# Tuning a minibinder against a Barnase-EndoU-ColicinE5/D-RelE like nuclease

The target is a Phage-Barnase-EndoU-ColicinE5/D-RelE like nuclease 3 domain-containing protein from the Patescibacteria group.

Target sequence: MQDISNYQIIRKNAYNFYRKIGRIRCPALNNEFVHFNAEGFNHLIYKRKRSERNKNDQIMKFKLLPKAKHIIEISTTYQEYDESLTEIDRKKFKKKVRETVIVNYWGFIAIIKNYRVKVIIRQIGNGQKHFWSVMPAWAISQYRDIKLISKAKGDLIED

Starting binder: MSEEEKVKKLIEKYKDIFLEEAKKFKEKKGKNTFGAIESDDGDIIGLYFRLDKEGNVYLIFRFRDKSKKPYILKIL

Structure prediction before any mutation:
């Protein structure tokens, strides 16, 4: 009961914070707007369509949201870029037409206390750029710069 | 705490990391491996490296308060 209660409160607060952001400009992406839309928030909870993330992973992402906002709005560089192809159904005149579009992902790395944090922005085709994810990527130790402290796998699509 | 004081504390705390990243940046001809850092008070400060024609590497700190001038450090 305590874990479920704490999770729901944390999630509710994260959602309220998230929707109030709306959109912010990102210098590294030609000062374009990055939108905090419903898909981005849902991706903090679910990996693939119906695969819910571990609750501890979700809480970690929720707590990082305020930092993710600030990382996006101050960054003049991005550190990772990936693209994929996907097919979408478009309604054209009389019928559905399946189109192939490029999906772009940008990864932003920041140093937060003892670890690196990654923030991901996504764009489908010529659509709006939007927040996609935030996670701790790896720890910075006194002796080594290794060891992921989260389930970040270096896959901008799944992270 | 002033923005300058925040940056001086970051430099002292992360000096070895900044130096190693500056060397990597110089060797990789302009690749940045990170672009922001949290100060002790929880603020998020932007940073990036620049390389000049003479091979000097500068670390530049940017603040969310646009009225504040960037802090520029020659690190290599």
């Amino acid at each position: 009961m305590q874990d479920i209660s704490n999770y729901q409160i944390i999630r509710k607060n994260a959602y309220n914070f998230y929707r109030k952001i709306g959109r912010i400009r990102c210098p590294a992406l030609n000062n374009e707007f990055v939108h905090f839309n419903a898909e981005g928030f849902n991706h903090l909870i679910y990996k693939r369509k119906r695969s819910e993330r571990n609750k501890n992973d979700q809480i970690m992402k929720f707590k990082l949201l305020p930092k993710a906002k600030h990382i996006i709005e101050i960054s003049t560089t991005y550190q990772e870029y990936d693209e994929s192809l996907t097919e979408i159904d478009r309604k054209k005149f009389k019928k559905k037409v399946r189109e192939t579009v490029i999906v772009n992902y940008w990864g932003f790395i920041a140093i937060i206390k003892n670890y690196r944090v990654k923030v991901i922005i996504r764009q489908i085709g010529n659509g709006q750029k939007h927040f996609w994810s935030v996670m701790p990527a790896w720890a910075i130790s006194q002796y080594r710069d290794i060891k992921l402290i989260s389930k970040a796998k270096g896959d901008l699509i799944e992270d | 705490m002033s923005e300058e004081e925040k940056v001086k504390k970051l430099i002292e705390k992360y000096k070895d990391i900044f130096l190693e990243e500056a060397k990597k940046f110089k060797e990789k001809k302009g690749k940045n491996t990170f672009g922001a850092i949290e100060s002790d008070d929880g603020d998020i400060i932007g940073l990036y490296f620049r390389l000049d024609k003479e091979g000097n590497v500068y670390l530049i700190f940017r603040f969310r308060d646009k009225s504040k001038k960037p802090y520029i450090l020659k690190i290599l």

Every structure and outcome here is a model's prediction, untested by experiment.

## I37V and I44V

Q: The starting binder is our first template, the design to beat. Its strand residue Ile37 rests on target Ile111, and Ile44, on the next strand, meets target His70 and Ile71. Do I37V and I44V improve complementarity?

A: Yes, predicted binding improves, and this candidate becomes the template. Both valines keep those partners, while binder Glu38 and Gly42 gain hydrogen bonds to the target's Lys113 backbone and Lys67, respectively. Smaller side chains may let the binder settle closer.

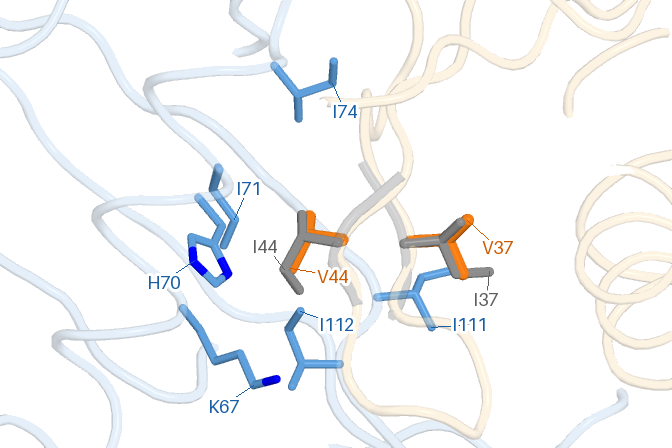
I37V and I44V near target His70, Ile71 and Ile111, with old side chains gray, new ones orange and target residues blue. Throughout, dashed lines are the polar contacts of just the one model drawn; only those that persist from model to model count as bonds in the text.

## Y14V, A36S and V44F

Q: The binder's helical Tyr14 touches target Ile111 and hydrogen-bonds to the Lys113 backbone. Binder Ala36 pairs backbones with Ile111, and Val44 meets target His70 and Ile71. How would you describe the impact of Y14V, A36S and V44F?

A: Strongly negative, most likely. No reliable complex is predicted. Losing tyrosine's reach or crowding the target helix with phenylalanine could contribute, but the effects cannot be separated.

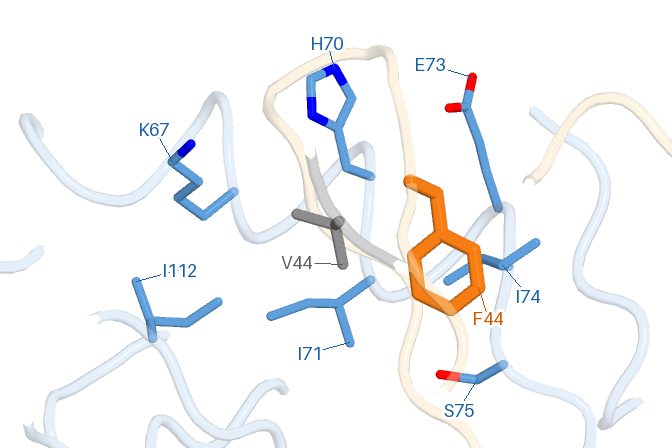
V44F laid onto the template's pose, near target His70, Ile71 and Ile74.

## T33R and V37Y

Q: Binder loop residue Thr33 hydrogen-bonds to target Arg116, and Val37 sits against target Ile111. Is the T33R/V37Y candidate a poorer binder than the template?

A: Yes, it is predicted to be far poorer, with no dependable pose. The new arginine might repel Arg116, or tyrosine might be too large for valine's place.

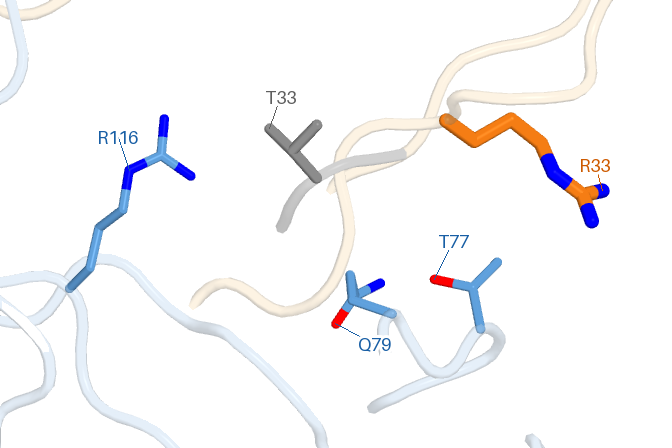
T33R laid onto the template's pose, near target Thr77, Gln79 and Arg116.

## K31M and G42A

Q: Binder loop residue Lys31 has no lasting target contact, while the Gly42 backbone hydrogen-bonds to target Lys67. How do K31M and G42A affect the thermodynamic favourability of binding?

A: It drops sharply in the model. The binder shifts, neither new residue holds a contact, and binder Thr33 loses a hydrogen bond to target Arg116. Position 42 may need glycine's backbone freedom, though K31M could also matter.

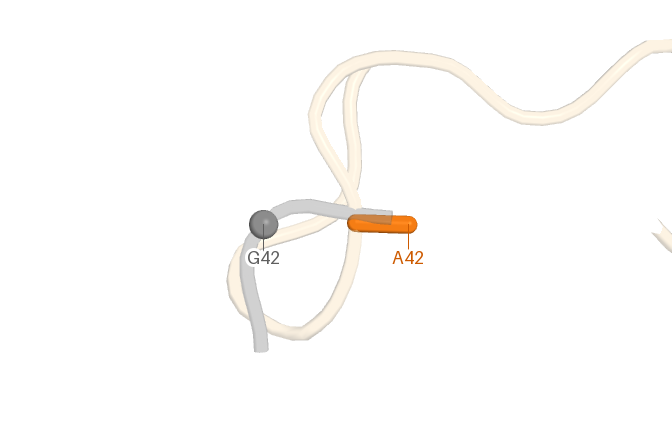
G42A with the template laid onto the new pose, where no target residue is near enough to draw.

## A36S and I45E

Q: Binder Ala36 pairs backbones with target Ile111, and strand residue Ile45 grazes target Ile74. Do A36S and I45E improve the fit?

A: No, predicted binding is much worse, and the model cannot place the binder with confidence. Both substitutions put polar groups near hydrophobic target residues, which may be costly to bury.

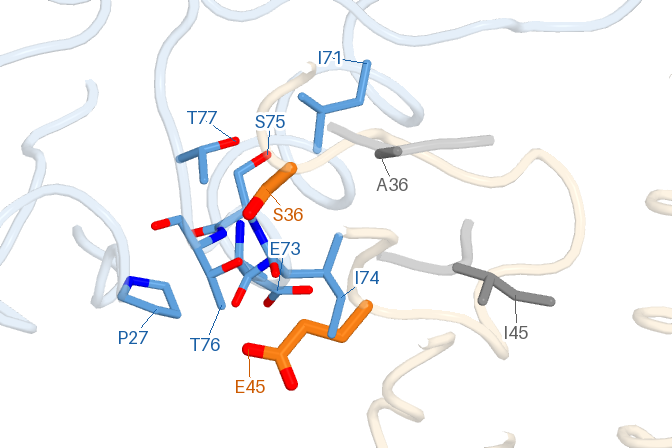
A36S and I45E laid onto the template's pose, near target Ile71 and Ile74.

## E38A

Q: Binder Glu38 forms a salt bridge with target Lys67, leans on Ile112 and hydrogen-bonds to the backbones of Ile111 and Lys113. What is the impact of E38A?

A: Very negative, most likely: no convincing pose emerges. Alanine can still pair backbones but has no charge and little reach, so the glutamate side chain appears to be an anchor.

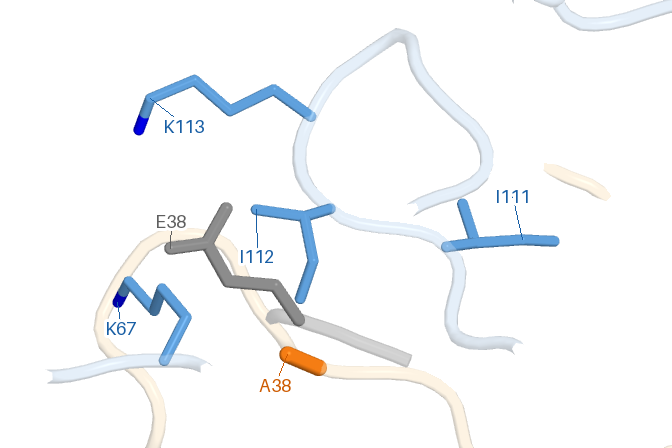
E38A laid onto the template's pose, near target Lys67, Ile111, Ile112 and Lys113.

## A36V

Q: Binder Ala36 holds target Ile111 through its backbone. Does A36V make a poorer binder?

A: Yes, a much poorer one by prediction. Valine keeps that bond and adds contacts with target Ile71, Ile74 and Ala110, yet binder Tyr14, Thr33 and Glu38 all lose hydrogen bonds. The extra bulk may wedge the surfaces apart.

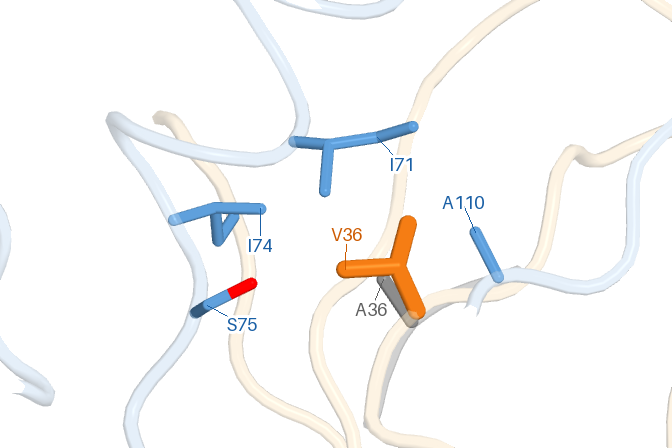
A36V among target Ile71, Ile74 and Ala110.

## F34S

Q: Binder loop residue Phe34 covers target Ile109 and Ile111. How does F34S affect the favourability of binding?

A: It is predicted to go down. Serine touches Ile111 but loses Ile109, probably leaving this hydrophobic patch poorly covered. A new salt bridge from binder Glu21 to target Arg116 does not compensate.

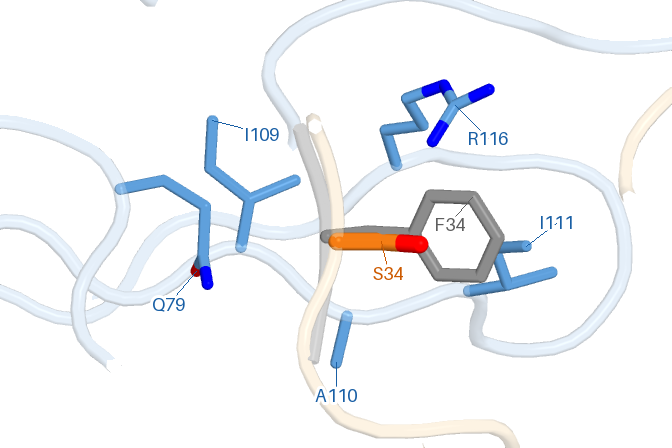
F34S beside target Ile109, Ile111 and Arg116.

## G42W

Q: Binder Gly42 offers its backbone to target Lys67. Does G42W improve complementarity?

A: No, computed binding worsens greatly, without a trustworthy pose. Together with the earlier alanine candidate, this suggests that the local backbone shape favors glycine.

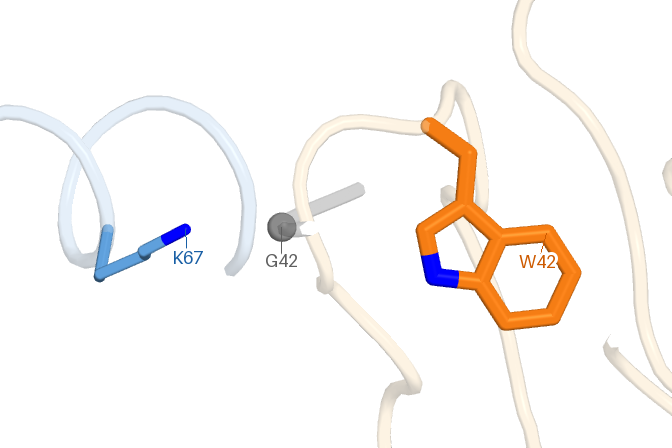
G42W laid onto the template's pose, near target Lys67.

## N32P

Q: Binder loop residue Asn32 only brushes target Thr77 and Gln79. How would you describe the impact of N32P?

A: Positive, the model says, and this becomes the template. Proline merely skims Gln79, while binder Ala36 gains contact with target Ala110. The contacts explain little, but proline may stiffen the loop in a useful shape.

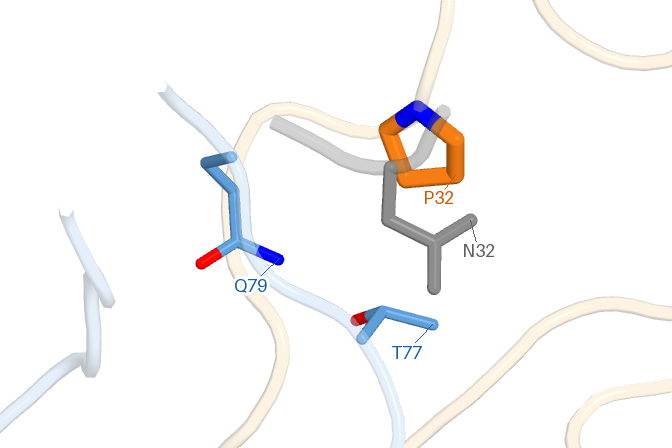
N32P near target Thr77 and Gln79.

## F34S, V37L and R62T

Q: Binder Phe34 and Val37 cover the target's Ile109/Ile111 patch. Binder Arg62, on the third strand, lies against target Ile74 and Thr76 and hydrogen-bonds to the Ile74 backbone. Do F34S, V37L and R62T make a poorer binder?

A: Yes, far poorer in the prediction, with no credible complex. F34S was already unfavourable alone, and altered packing at 37 or a shorter reach at 62 may compound it.

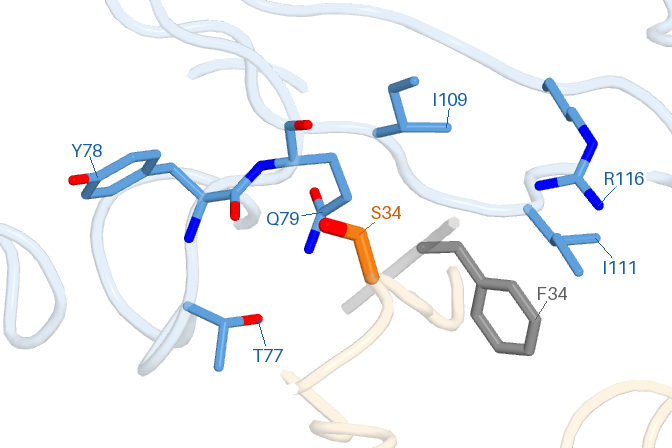
F34S laid onto the template's pose, near target Ile109 and Ile111.

## V44T and F63Y

Q: Binder Val44 meets target His70 and Ile71, while loop residue Phe63 hardly reaches target Ile74. What do V44T and F63Y do to the favourability of binding?

A: It falls in the model. Both positions keep their partners, but binder Glu38 loses its hydrogen bond to target Lys113. Threonine's hydroxyl may suit Ile71 less than a methyl group does, though F63Y could share the blame.

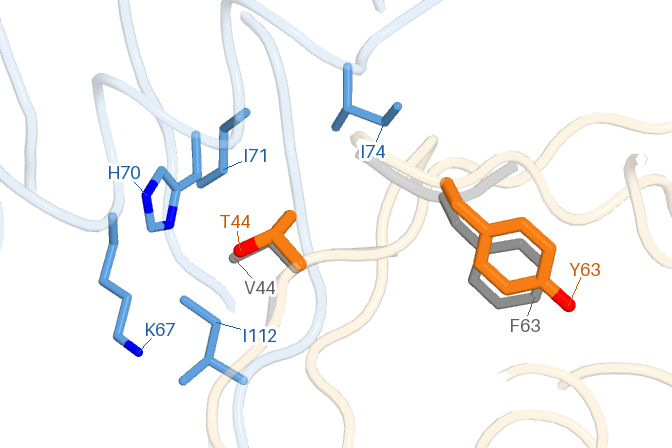
V44T and F63Y near target His70, Ile71 and Ile74.

## G35N and R64K

Q: Binder Gly35 pairs backbones with target Ile109. Binder Arg64 lies on target His70 and Ile74 and forms a salt bridge with Glu73. Do G35N and R64K improve the fit?

A: No, predicted binding worsens. Asparagine adds hydrogen bonds to target Ser75 and Gln79, but lysine loses Glu73 and Ile74 and sits near the target's like-charged Lys69. Binder Val44 also loses target Ile71. These costs apparently outweigh the new bonds.

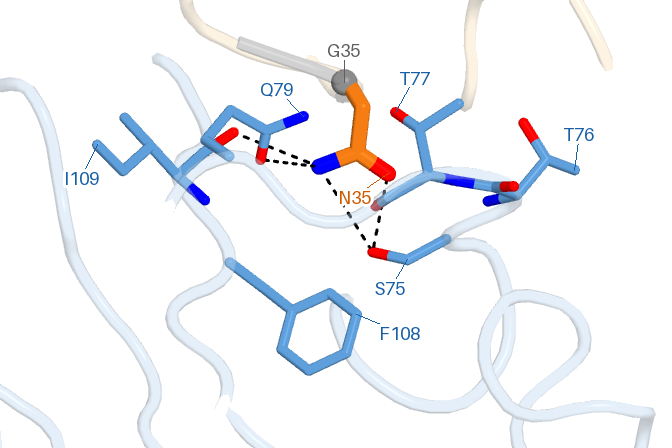
G35N near target Ser75, Gln79 and Ile109.

## T33V and Y48F

Q: Binder Thr33 hydrogen-bonds to target Arg116, and strand residue Tyr48 lightly touches target Thr76 and Thr77. What is the impact of T33V and Y48F?

A: Strongly negative, most likely. Phenylalanine sits more firmly on the threonines, but valine loses the bonds to Arg116, and binder Arg64 loses its salt bridge. Threonine's hydroxyl may matter here.

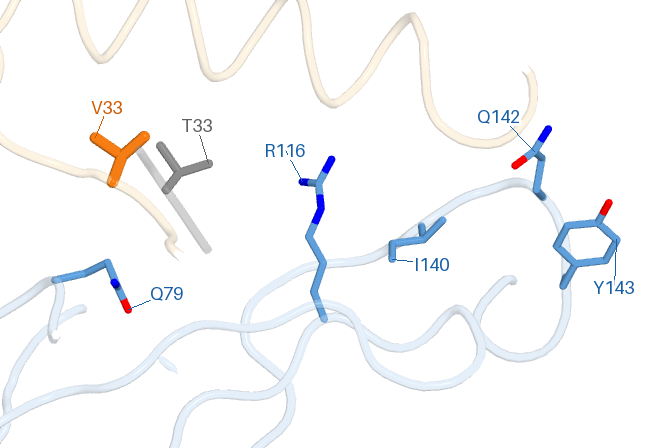
T33V near target Gln79 and Arg116.

## T33L, Y48K and R64N

Q: Binder Thr33 holds target Arg116, Tyr48 skirts target Thr76 and Thr77, and Arg64 engages target His70, Glu73 and Ile74. Do T33L, Y48K and R64N make a poorer binder?

A: Yes, it is expected to be much poorer. Lysine reaches Thr77, but leucine only grazes Arg116 and asparagine loses the Glu73 salt bridge. The missing polar links are a plausible cause.

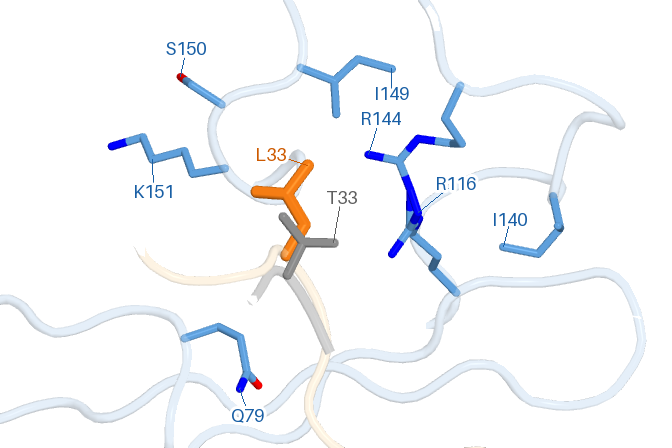
T33L near target Gln79, Arg116 and Ile140.

## E21D, F34L and Y48D

Q: The binder's helical Glu21 barely reaches target Arg116, Phe34 covers target Ile109 and Ile111, and Tyr48 brushes target Thr76 and Thr77. How do E21D, F34L and Y48D affect the favourability of binding?

A: It goes up in the model, making this the template. Asp21 forms a salt bridge with Arg116, Leu34 adds target Ala110 to the patch it covers, and Asp48 hydrogen-bonds to Thr76. Binder Ile17 also gains target Ile140, although binder Arg64 loses its salt bridge. Better polar pairing around an intact hydrophobic patch probably helps, but no substitution can be credited alone.

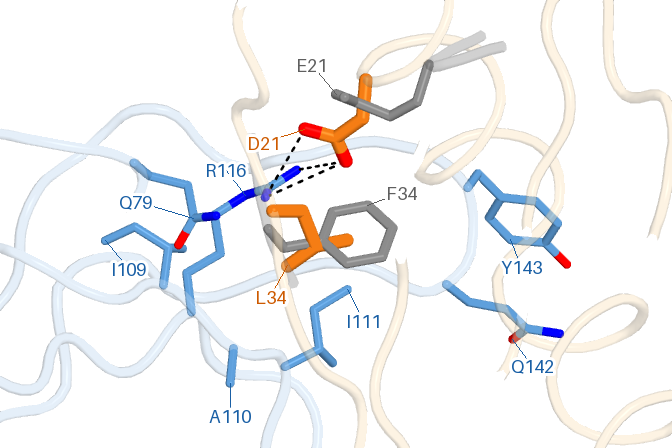
F34L and E21D near target Ile109, Ala110, Ile111 and Arg116.

## E20K and R64H

Q: The binder's helical Glu20 has no stable target contact, and Arg64 now rests only on target His70. Do E20K and R64H improve complementarity?

A: No, predicted binding is about the same, so the template stays. Lysine grazes target Tyr143, and histidine grazes target Glu73 and Ile74. Both positions seem peripheral in this template.

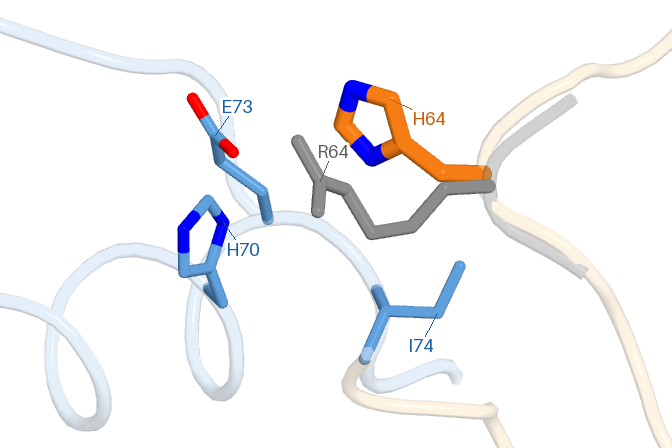
R64H near target His70, Glu73 and Ile74.

## F18D, D21N and D48H

Q: The binder's helical Phe18 just touches target Ile111, Asp21 pairs with target Arg116, and Asp48 hydrogen-bonds to target Thr76. What is the impact of F18D, D21N and D48H?

A: Very negative, most likely, as no reliable pose is found. Asparagine cannot form the salt bridge, histidine may miss Thr76, and a charge at 18 may disturb the binder's own packing.

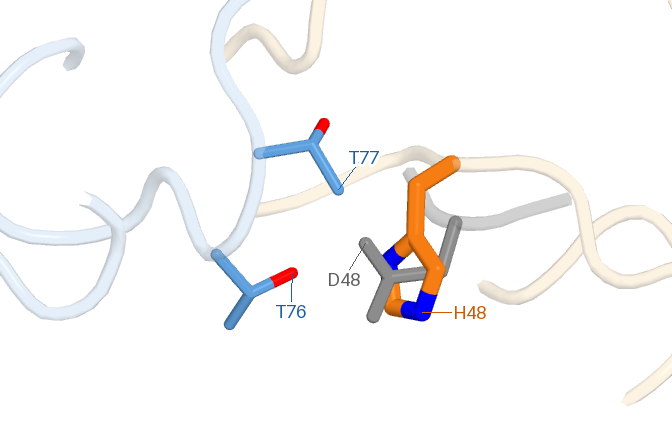
D48H laid onto the template's pose, near target Thr76 and Thr77.

## What this target wants

The best design carries I37V, I44V, N32P, E21D, F34L and Y48D. It is predicted to bind far better than the starting binder, with a confidently modelled interface.

Final binder: MSEEEKVKKLIEKYKDIFLEDAKKFKEKKGKPTLGAVESDDGDVIGLDFRLDKEGNVYLIFRFRDKSKKPYILKIL

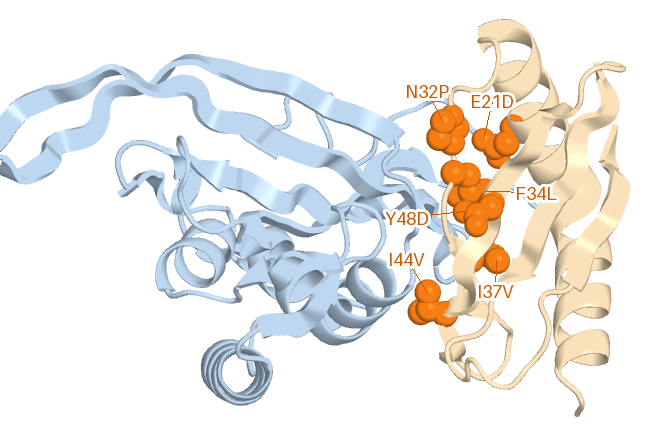
The final complex, with the target pale blue, the binder pale orange and side chains that differ from the start as orange spheres.

The predictions favor a binder whose Gly35, Ala36 and Glu38 pair backbones with the target strand at Ile109 and Ile111. Around that pairing they favor modest hydrophobic side chains: binder Leu34 and Val37 on the strand, joined by Tyr14, and Val44 against target His70 and Ile71.

At the edges, the predictions favor acidic binder residues: Glu38 for target Lys67, Asp21 for Arg116 and Asp48 for Thr76, though the aspartates were only tried alongside other substitutions. They also favor proline at binder position 32 and glycine at 42. Every candidate replacing Thr33 fares badly, although none isolates it.

The clearest things to avoid, by prediction, are removing the Glu38 side chain, adding bulk at binder positions 36 or 42, and putting a small polar residue at 34. Extra contacts seem to offer little when they disturb the hydrogen bonds already in place.